# Interface edits in a minibinder against a putative pterin-4-alpha-carbinolamine dehydratase

The target was the putative pterin-4-alpha-carbinolamine dehydratase of Streptomyces coelicolor.

Target sequence: MPAEPLSPQEVEERLATLPGWSLDAGRLTRSYRLGSHFAAAAMVVHVAQVQEELDHHSDLTLGYHTVALAVHTHSAGGAVTEKDVELARRVEDLAAGHGAH

Starting binder sequence: SEEEEIERAIRELAARLAEEGEVEFELAGLRLRILLPPDKPPEAATEIIRDLFEMMLEWARRRRRRRQ

Backbone model:
């Protein structure tokens, strides 16, 4: 079932509950710094598990000891949907366990 | 063999990462972009790619075993 695009106001409301996340070029974005490249790679694997559970994916960037996400819904024309918000919440919840900030 | 194919992919991606400073690929259903920070030498490219591949493939193997 395709997700419905959120209005700009709805996106802003969701972002208020996601400190550290931003809207950039129409996508939800977050960058995390970790204590080592190994920790960053491990966080990527945990994000992969969450993406499989949600059946929803993001653009992931691994830079040595950073993990950056850009989340949007391709089937909604690249718009932000509630699926993107749920993925962002799940990633934010798991990040502390990896020492990400 | 699968091991030979994985090793070849690691070498090719690491070479591209070292040469271009970035590479994009899919692994185990995950689309990834990898950056080599400008303050890291090209030799770090293999470490980055290999560590990620080993972790992702171990995750994928555990997932398959659980489903069996």
């Amino acid at each position: 079932m395709p997700a419905e695009p959120l209005s700009p106001q709805e996106v802003e409301e969701r972002l208020a509950t996601l400190p550290g996340w931003s809207l950039d070029a129409g996508r939800l974005t977050r960058s995390y710094r970790l204590g080592s490249h190994f920790a960053a790679a491990a966080m990527v694997v945990h994000v992969a598990q969450v993406q499989e559970e949600l059946d929803h994916h993001s653009d992931l960037t691994l830079g040595y000891h950073t993990v950056a996400l850009a989340v949007h819904t391709h089937s909604a024309g690249g718009a932000v949907t509630e699926k993107d918000v749920e993925l962002a919440r799940r990633v934010e919840d798991l990040a502390a366990g990896h020492g990400a900030h | 063999s699968e091991e030979e194919e994985i090793e070849r992919a690691i070498r090719e991606l690491a070479a591209r990462l070292a040469e271009e400073g970035e590479v994009e690929f899919e692994l185990a259903g995950l689309r990834l972009r990898i950056l080599l920070p400008p303050d890291k030498p090209p030799e770090a490219a293999t470490e980055i790619i290999r560590d990620l591949f080993e972790m992702m493939l171990e995750w994928a193997r555990r997932r398959r075993r659980r489903r069996q």

All structures and effects on binding came from computational predictions, and none was measured.

(1) The first variant gave the binder valine in place of Leu30, asparagine in place of Arg33 and leucine in place of Trp59, and its predicted affinity was far lower than that of the starting design, which remained the incumbent. In the binder's second helix, Trp59 had covered target Val45, Ala48, Gln49 and Glu52 and hydrogen-bonded to Gln49. Leucine reached only Val45 and Gln49, and its side chain could offer no hydrogen bond. In the binder's second strand, Val30 lost touch with target Leu60, while Asn33 kept the backbone hydrogen bonds to target Leu60 and Leu62. Reduced coverage of the target helix was a plausible cause, although the edits were not separated.

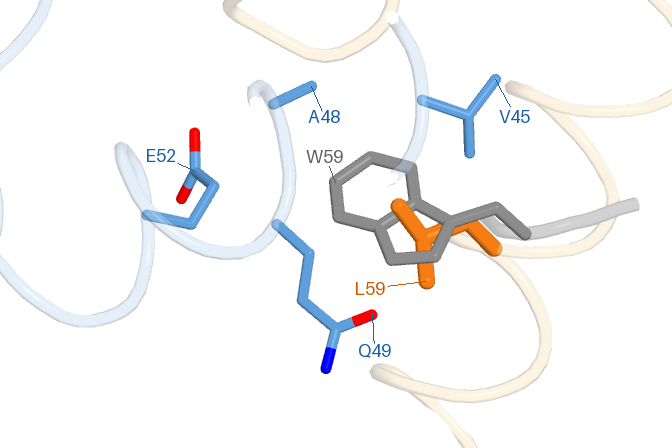
Leucine (new, orange) in place of binder Trp59 (old, gray), with target Val45, Ala48, Gln49 and Glu52 in blue. Here and below, any dashes link polar atoms that lie close in one sampled model; the text goes by what most predictions agree on, which may be fewer bonds.

(2) With alanine in place of Ile34, glutamate in place of Leu35 and glutamine in place of Lys40, predicted affinity was slightly higher. Strand residue Ile34 had rested against target Leu62, whereas alanine only grazed Leu62 and Thr61. Binder Ile48 now reached Leu62, possibly compensating. Glu35 kept the contact with target Thr61 and the backbone bond to Leu62, and Gln40, in the following loop, stayed against target Tyr64. The small gain could not be assigned to one edit, and all three passed into the new incumbent.

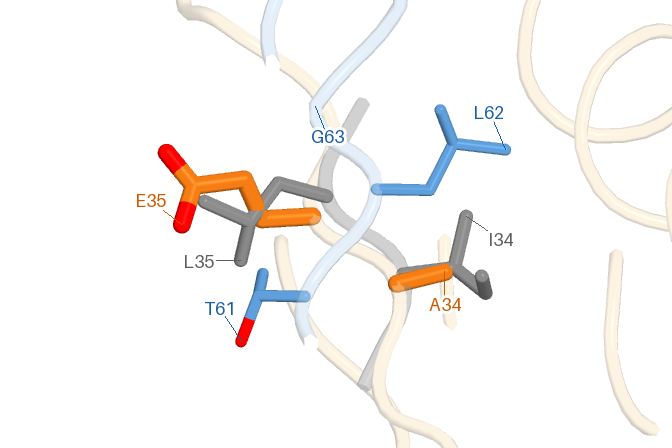
Glutamate in place of Leu35 and alanine in place of Ile34, beside target Thr61, Leu62 and Gly63.

(3) Glutamine in place of Glu47 and histidine in place of Arg63, both in the second helix, made the design far less likely to bind, by the model, and were discarded. Gln47 preserved the contacts with target His37 and Tyr64, including the hydrogen bond to Tyr64, but lacked the negative charge. His63 exchanged a salt bridge with target Glu52 for a hydrogen bond to Gln49. Elsewhere, nonpolar contacts with target Val44, Ala48 and Leu60 were lost. The contacts did not establish which edit was responsible.

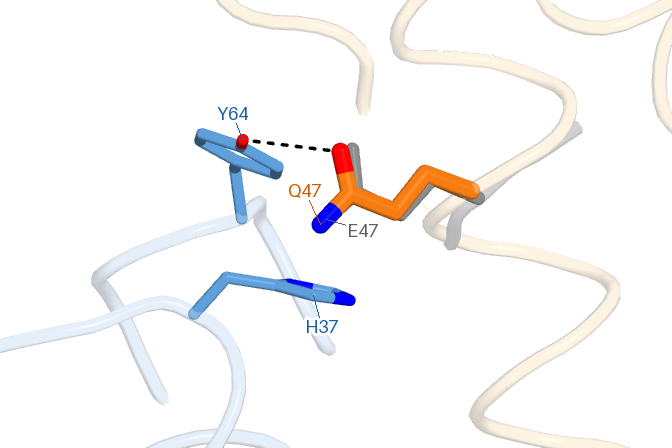
Glutamine in place of Glu47, with target His37 and Tyr64.

(4) Threonine in place of Asp51 and leucine in place of Met55 raised predicted affinity, and this variant became the incumbent. Both residues lay in the second helix. Asp51 had hydrogen-bonded to target His37, whereas threonine lay against it without that bond. Leu55 retained methionine's contacts with target Phe38 and Ala41 and added Ala42. An uncharged residue next to a less flexible hydrophobic one may have suited this largely nonpolar stretch of target helix, but their separate contributions were unknown.

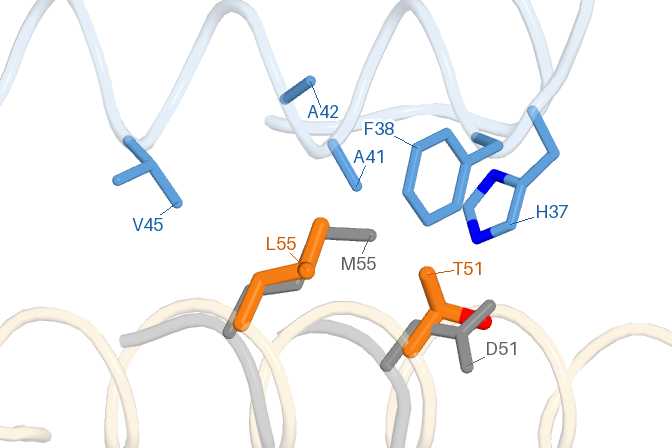
Leucine in place of Met55 and threonine in place of Asp51, with target His37, Phe38, Ala41, Ala42 and Val45.

(5) Arginine in place of Ala18 left predicted affinity about the same, and the incumbent stood. Neither residue at this position in the binder's first helix made steady contact with the target, so the added charge presumably had no partner there.

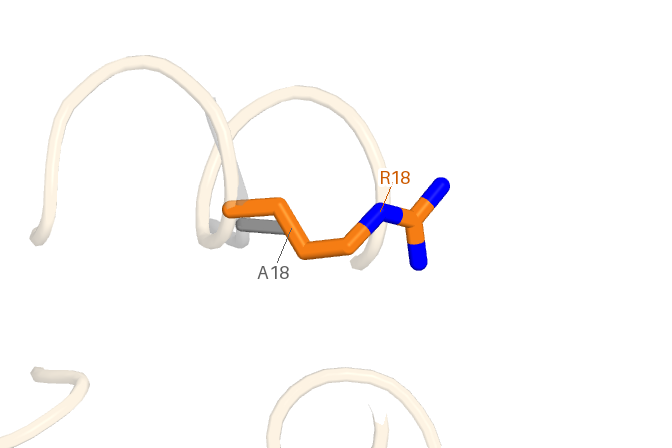
Arginine in place of Ala18, with no target residue near enough to be drawn.

(6) A variant with tryptophan in place of Arg33, valine in place of Leu55 and histidine in place of Arg63 had far lower predicted affinity and was dropped. Trp33 kept the backbone bonds between the strands, but its side contact moved from target Thr61 to Leu60, which binder Leu32 no longer touched. Val55 still met target Phe38, Ala41 and Ala42 and added Val45. His63 lost the salt bridge to target Glu52 and found no steady partner. A bulky ring on the strand, or valine's poor fit to helical geometry, might have contributed, but neither was tested alone.

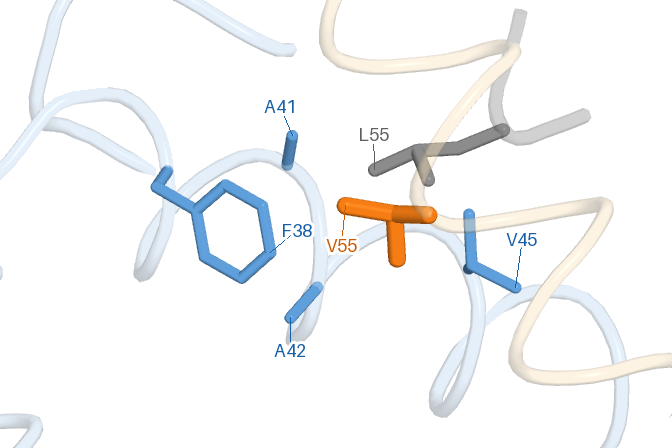
Valine in place of Leu55, facing target Phe38, Ala41, Ala42 and Val45.

(7) Isoleucine in place of Leu52 made the design more likely to bind, by the model, and was carried forward in a new incumbent. From the second helix, leucine had touched target Val44 and Leu62; isoleucine kept both and also reached Ala41. Binder Leu30, Leu32 and Leu55 gained contacts with target Leu60, Leu62 and Val45, respectively. Because the two side chains are the same size, this isolated gain suggested a better fit of shape to the nonpolar surface where the target's helix and strand met.

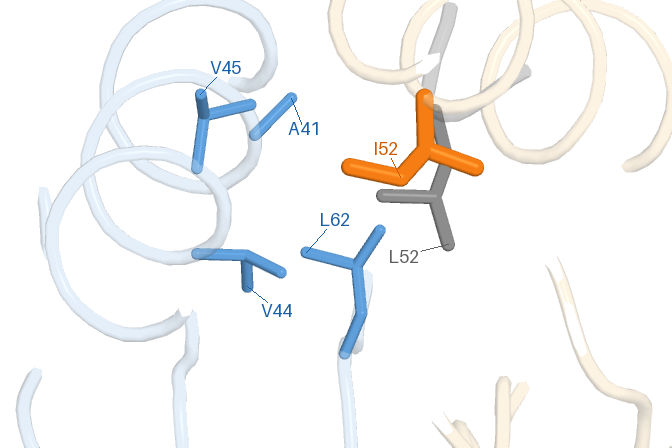
Isoleucine in place of Leu52, among target Ala41, Val44, Val45 and Leu62.

(8) Predicted affinity was essentially unchanged with alanine in place of Ile6, and the edit was not retained. This first-helix position had no lasting contact with the target before or after, which probably explained why a much smaller side chain was tolerated.

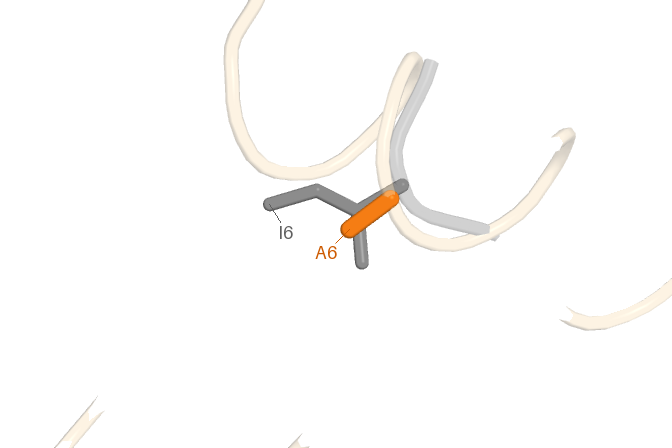
Alanine in place of Ile6, with no target residue within drawing range.

(9) Serine in place of Arg33 and leucine in place of Glu35 gave a variant about as likely to bind, by the model, as the incumbent, which was kept. Ser33 still touched target Thr61, although Leu35 did not. The backbone hydrogen bonds to target Leu60 and Leu62 all persisted, suggesting that these strand positions contributed mainly through their main chain.

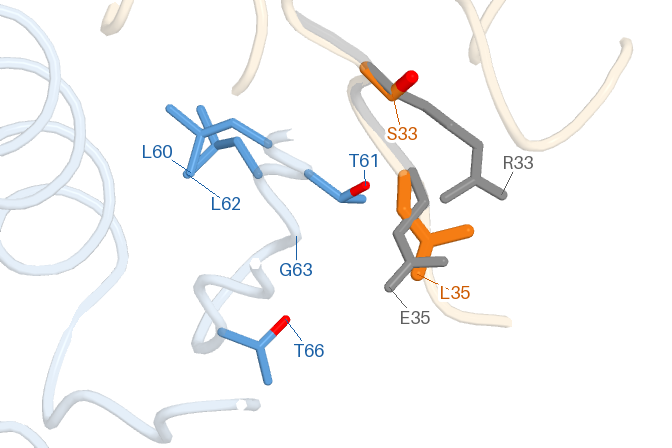
Serine in place of Arg33 and leucine in place of Glu35, along target Leu60, Thr61, Leu62, Gly63 and Thr66.

(10) Glutamine in place of Arg67, near the end of the second helix, had no appreciable effect on predicted affinity and was not adopted. The salt bridge from this position to target Glu52 became a hydrogen bond, and binder Arg63 also lost its bridge. Binder Arg66, however, formed one with Glu52 and hydrogen-bonded to target Gln49. Neighbouring arginines thus appeared able to stand in for one another.

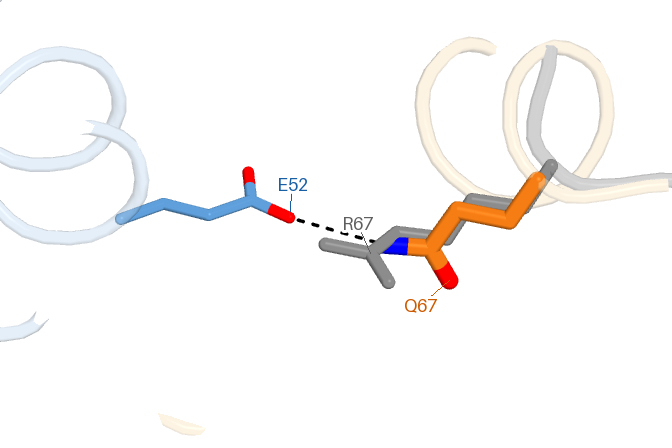
Glutamine in place of Arg67, with target Glu52.

(11) On its own, histidine in place of Arg63 left predicted affinity level with that of the incumbent, which stayed in place. Histidine hydrogen-bonded to target Glu52, and binder Arg64 took over the salt bridge. The large losses in variants 3 and 6 therefore probably involved their other edits, or the combinations, although those variants were built on earlier incumbents.

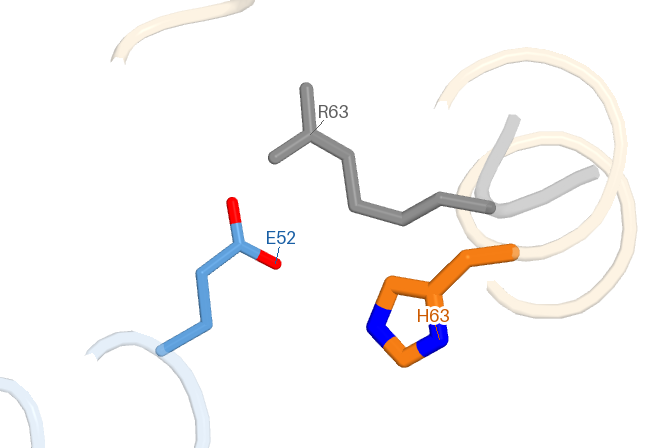
Histidine in place of Arg63, with target Glu52.

(12) With valine in place of Ala34, the design was no more or less likely to bind, by the model, and alanine was kept. Both side chains only brushed target Leu62. The added bulk made no firmer contact, consistent with a minor role for the side chain at this strand position.

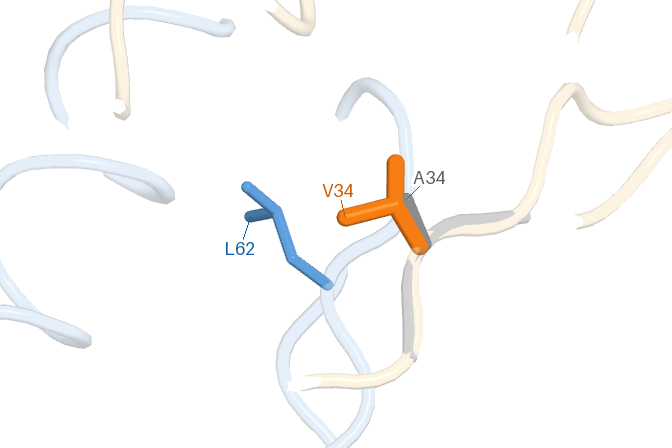
Valine in place of Ala34, near target Leu62.

(13) Valine in place of Leu30, leucine in place of Gln40 and alanine in place of Arg66 together left predicted affinity about where it was, and none was carried forward. Val30 held target Ala48 but lost Leu60, and Leu40 lay against target Tyr64 as glutamine had. Ala66 gave up only a marginal contact with target Gln49. The lost contacts appeared dispensable in this setting.

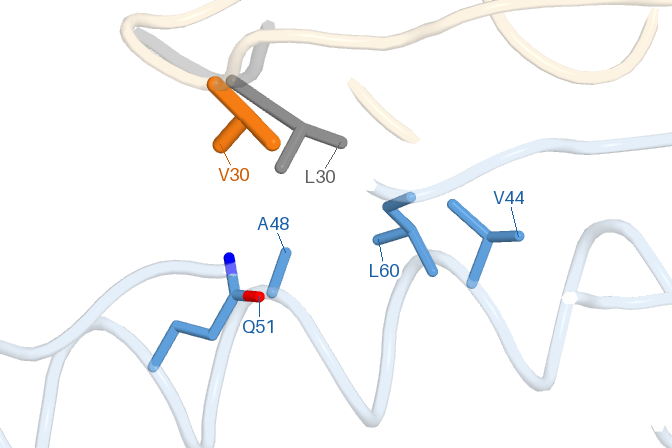
Valine in place of Leu30, with target Val44, Ala48, Gln51 and Leu60.

(14) Valine in place of Leu30, as the sole edit, gave a predicted affinity similar to the incumbent's and did not displace it. The shorter side chain again kept target Ala48 and lost Leu60. This tolerance, together with that for serine at binder position 33, pointed to the removal of Trp59 as the likeliest cause of the loss in variant 1, though the evidence was indirect.

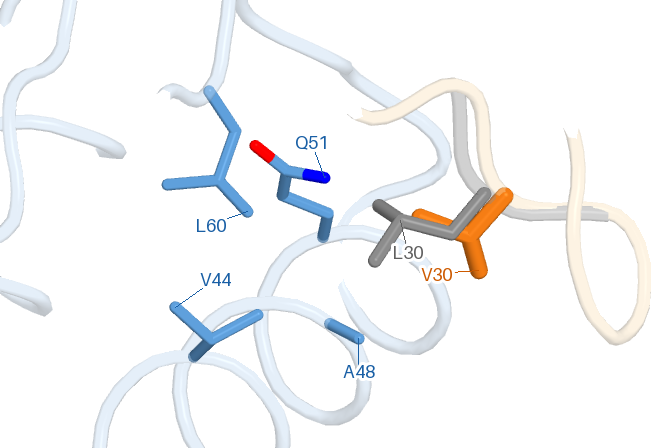
Valine in place of Leu30, shown beside target Val44, Ala48, Gln51 and Leu60.

(15) Predicted affinity hardly moved with isoleucine in place of Leu32, and the incumbent was retained. From the second strand, leucine had nestled against target Val44, Leu60 and Leu62, all of which isoleucine only skimmed. Binder Leu55, Arg66 and Arg67 gained contacts elsewhere, but the structure did not clearly explain why the looser fit carried no evident cost.

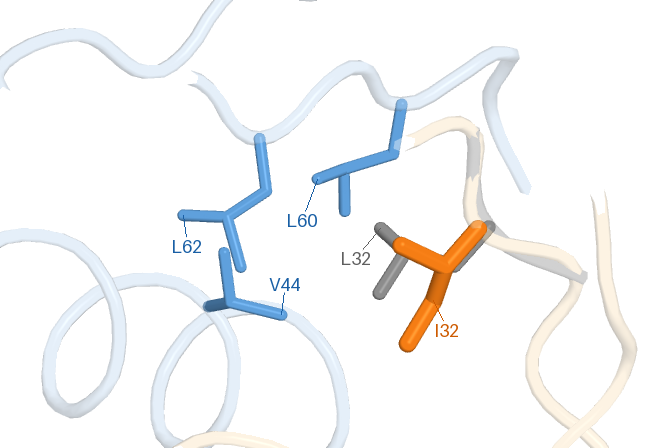
Isoleucine in place of Leu32, facing target Val44, Leu60 and Leu62.

(16) Valine in place of Gln40 produced a design about equally likely to bind, by the model, and was set aside. Valine maintained the contact with target Tyr64, although binder Pro37 lost its own. Lysine, glutamine, leucine and valine had all touched this ring, suggesting that the loop position required no particular chemistry.

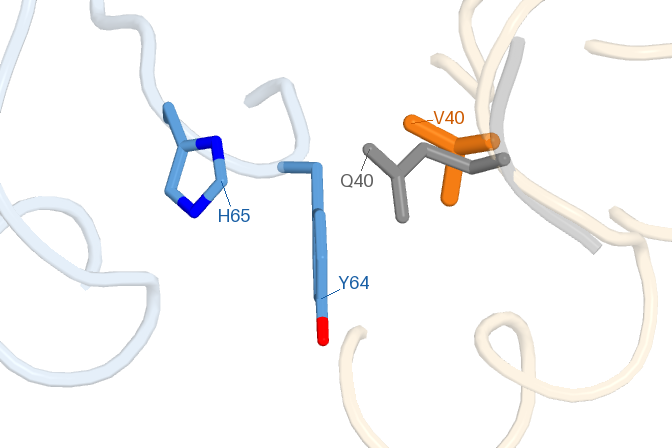
Valine in place of Gln40, with target Tyr64 and His65.

(17) Arginine in place of Glu3, valine in place of Leu30 and tyrosine in place of Phe53 made little difference to predicted affinity, leaving the incumbent unchanged. Binder positions 3 and 53, in the first and second helices, had no steady target contact before or after. Val30 once more touched target Ala48 without reaching Leu60, in line with its neutral effect alone.

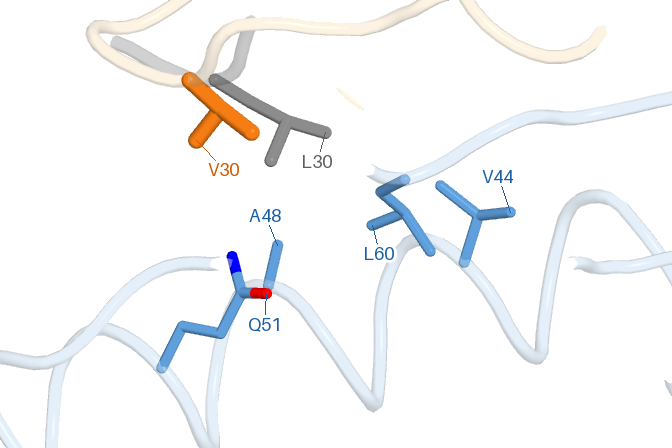
Valine in place of Leu30, near target Val44, Ala48, Gln51 and Leu60.

The best design overall was variant 7. It carried alanine in place of Ile34, glutamate in place of Leu35, glutamine in place of Lys40, threonine in place of Asp51, isoleucine in place of Leu52 and leucine in place of Met55. Its predicted affinity was far higher than that of the starting design, and its interface was modelled with confidence.

Final binder sequence: SEEEEIERAIRELAARLAEEGEVEFELAGLRLRAELPPDQPPEAATEIIRTIFELMLEWARRRRRRRQ

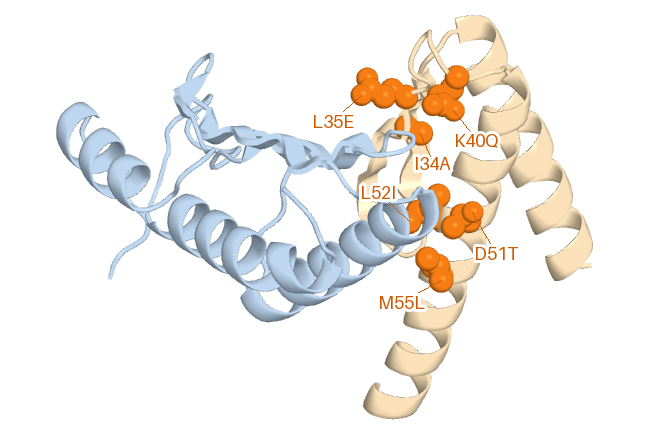
The final complex, with the target in pale blue, the binder in pale orange and side chains that differ from the start as orange spheres.

Taken together, the predictions favored a binder that paired a strand with target Leu60 to Leu62 and laid a mostly nonpolar helical face along the target helix from His37 to Glu52. On that face, they favored isoleucine at binder position 52, against target Ala41, Val44 and Leu62, and the pair Thr51 and Leu55, against target His37, Phe38, Ala41 and Val45. Binder Met56 and Trp59 covered target Val45 and Ala48, and the large, hydrogen-bonding tryptophan appeared worth keeping. Binder Glu47 and Ile48 met target His37 and Tyr64, while arginines near the binder's end supplied positive charge to target Glu52, with neither Arg63 nor Arg67 individually required.

On the binder strand, backbone pairing at positions 33 and 35 seemed to matter more than the original side chains, and positions 30, 32 and 34 accepted the similar aliphatic residues tried. Edits at position 40 or away from the interface brought no predicted gain on their own. The predictions disfavored variants containing Asn33 with Leu59, Gln47 with His63, or Trp33 with Val55. Each arose within a combined change, so the cautions remained inferences: avoid shrinking Trp59, neutralizing Glu47, shortening Leu55 or placing a bulky ring at position 33.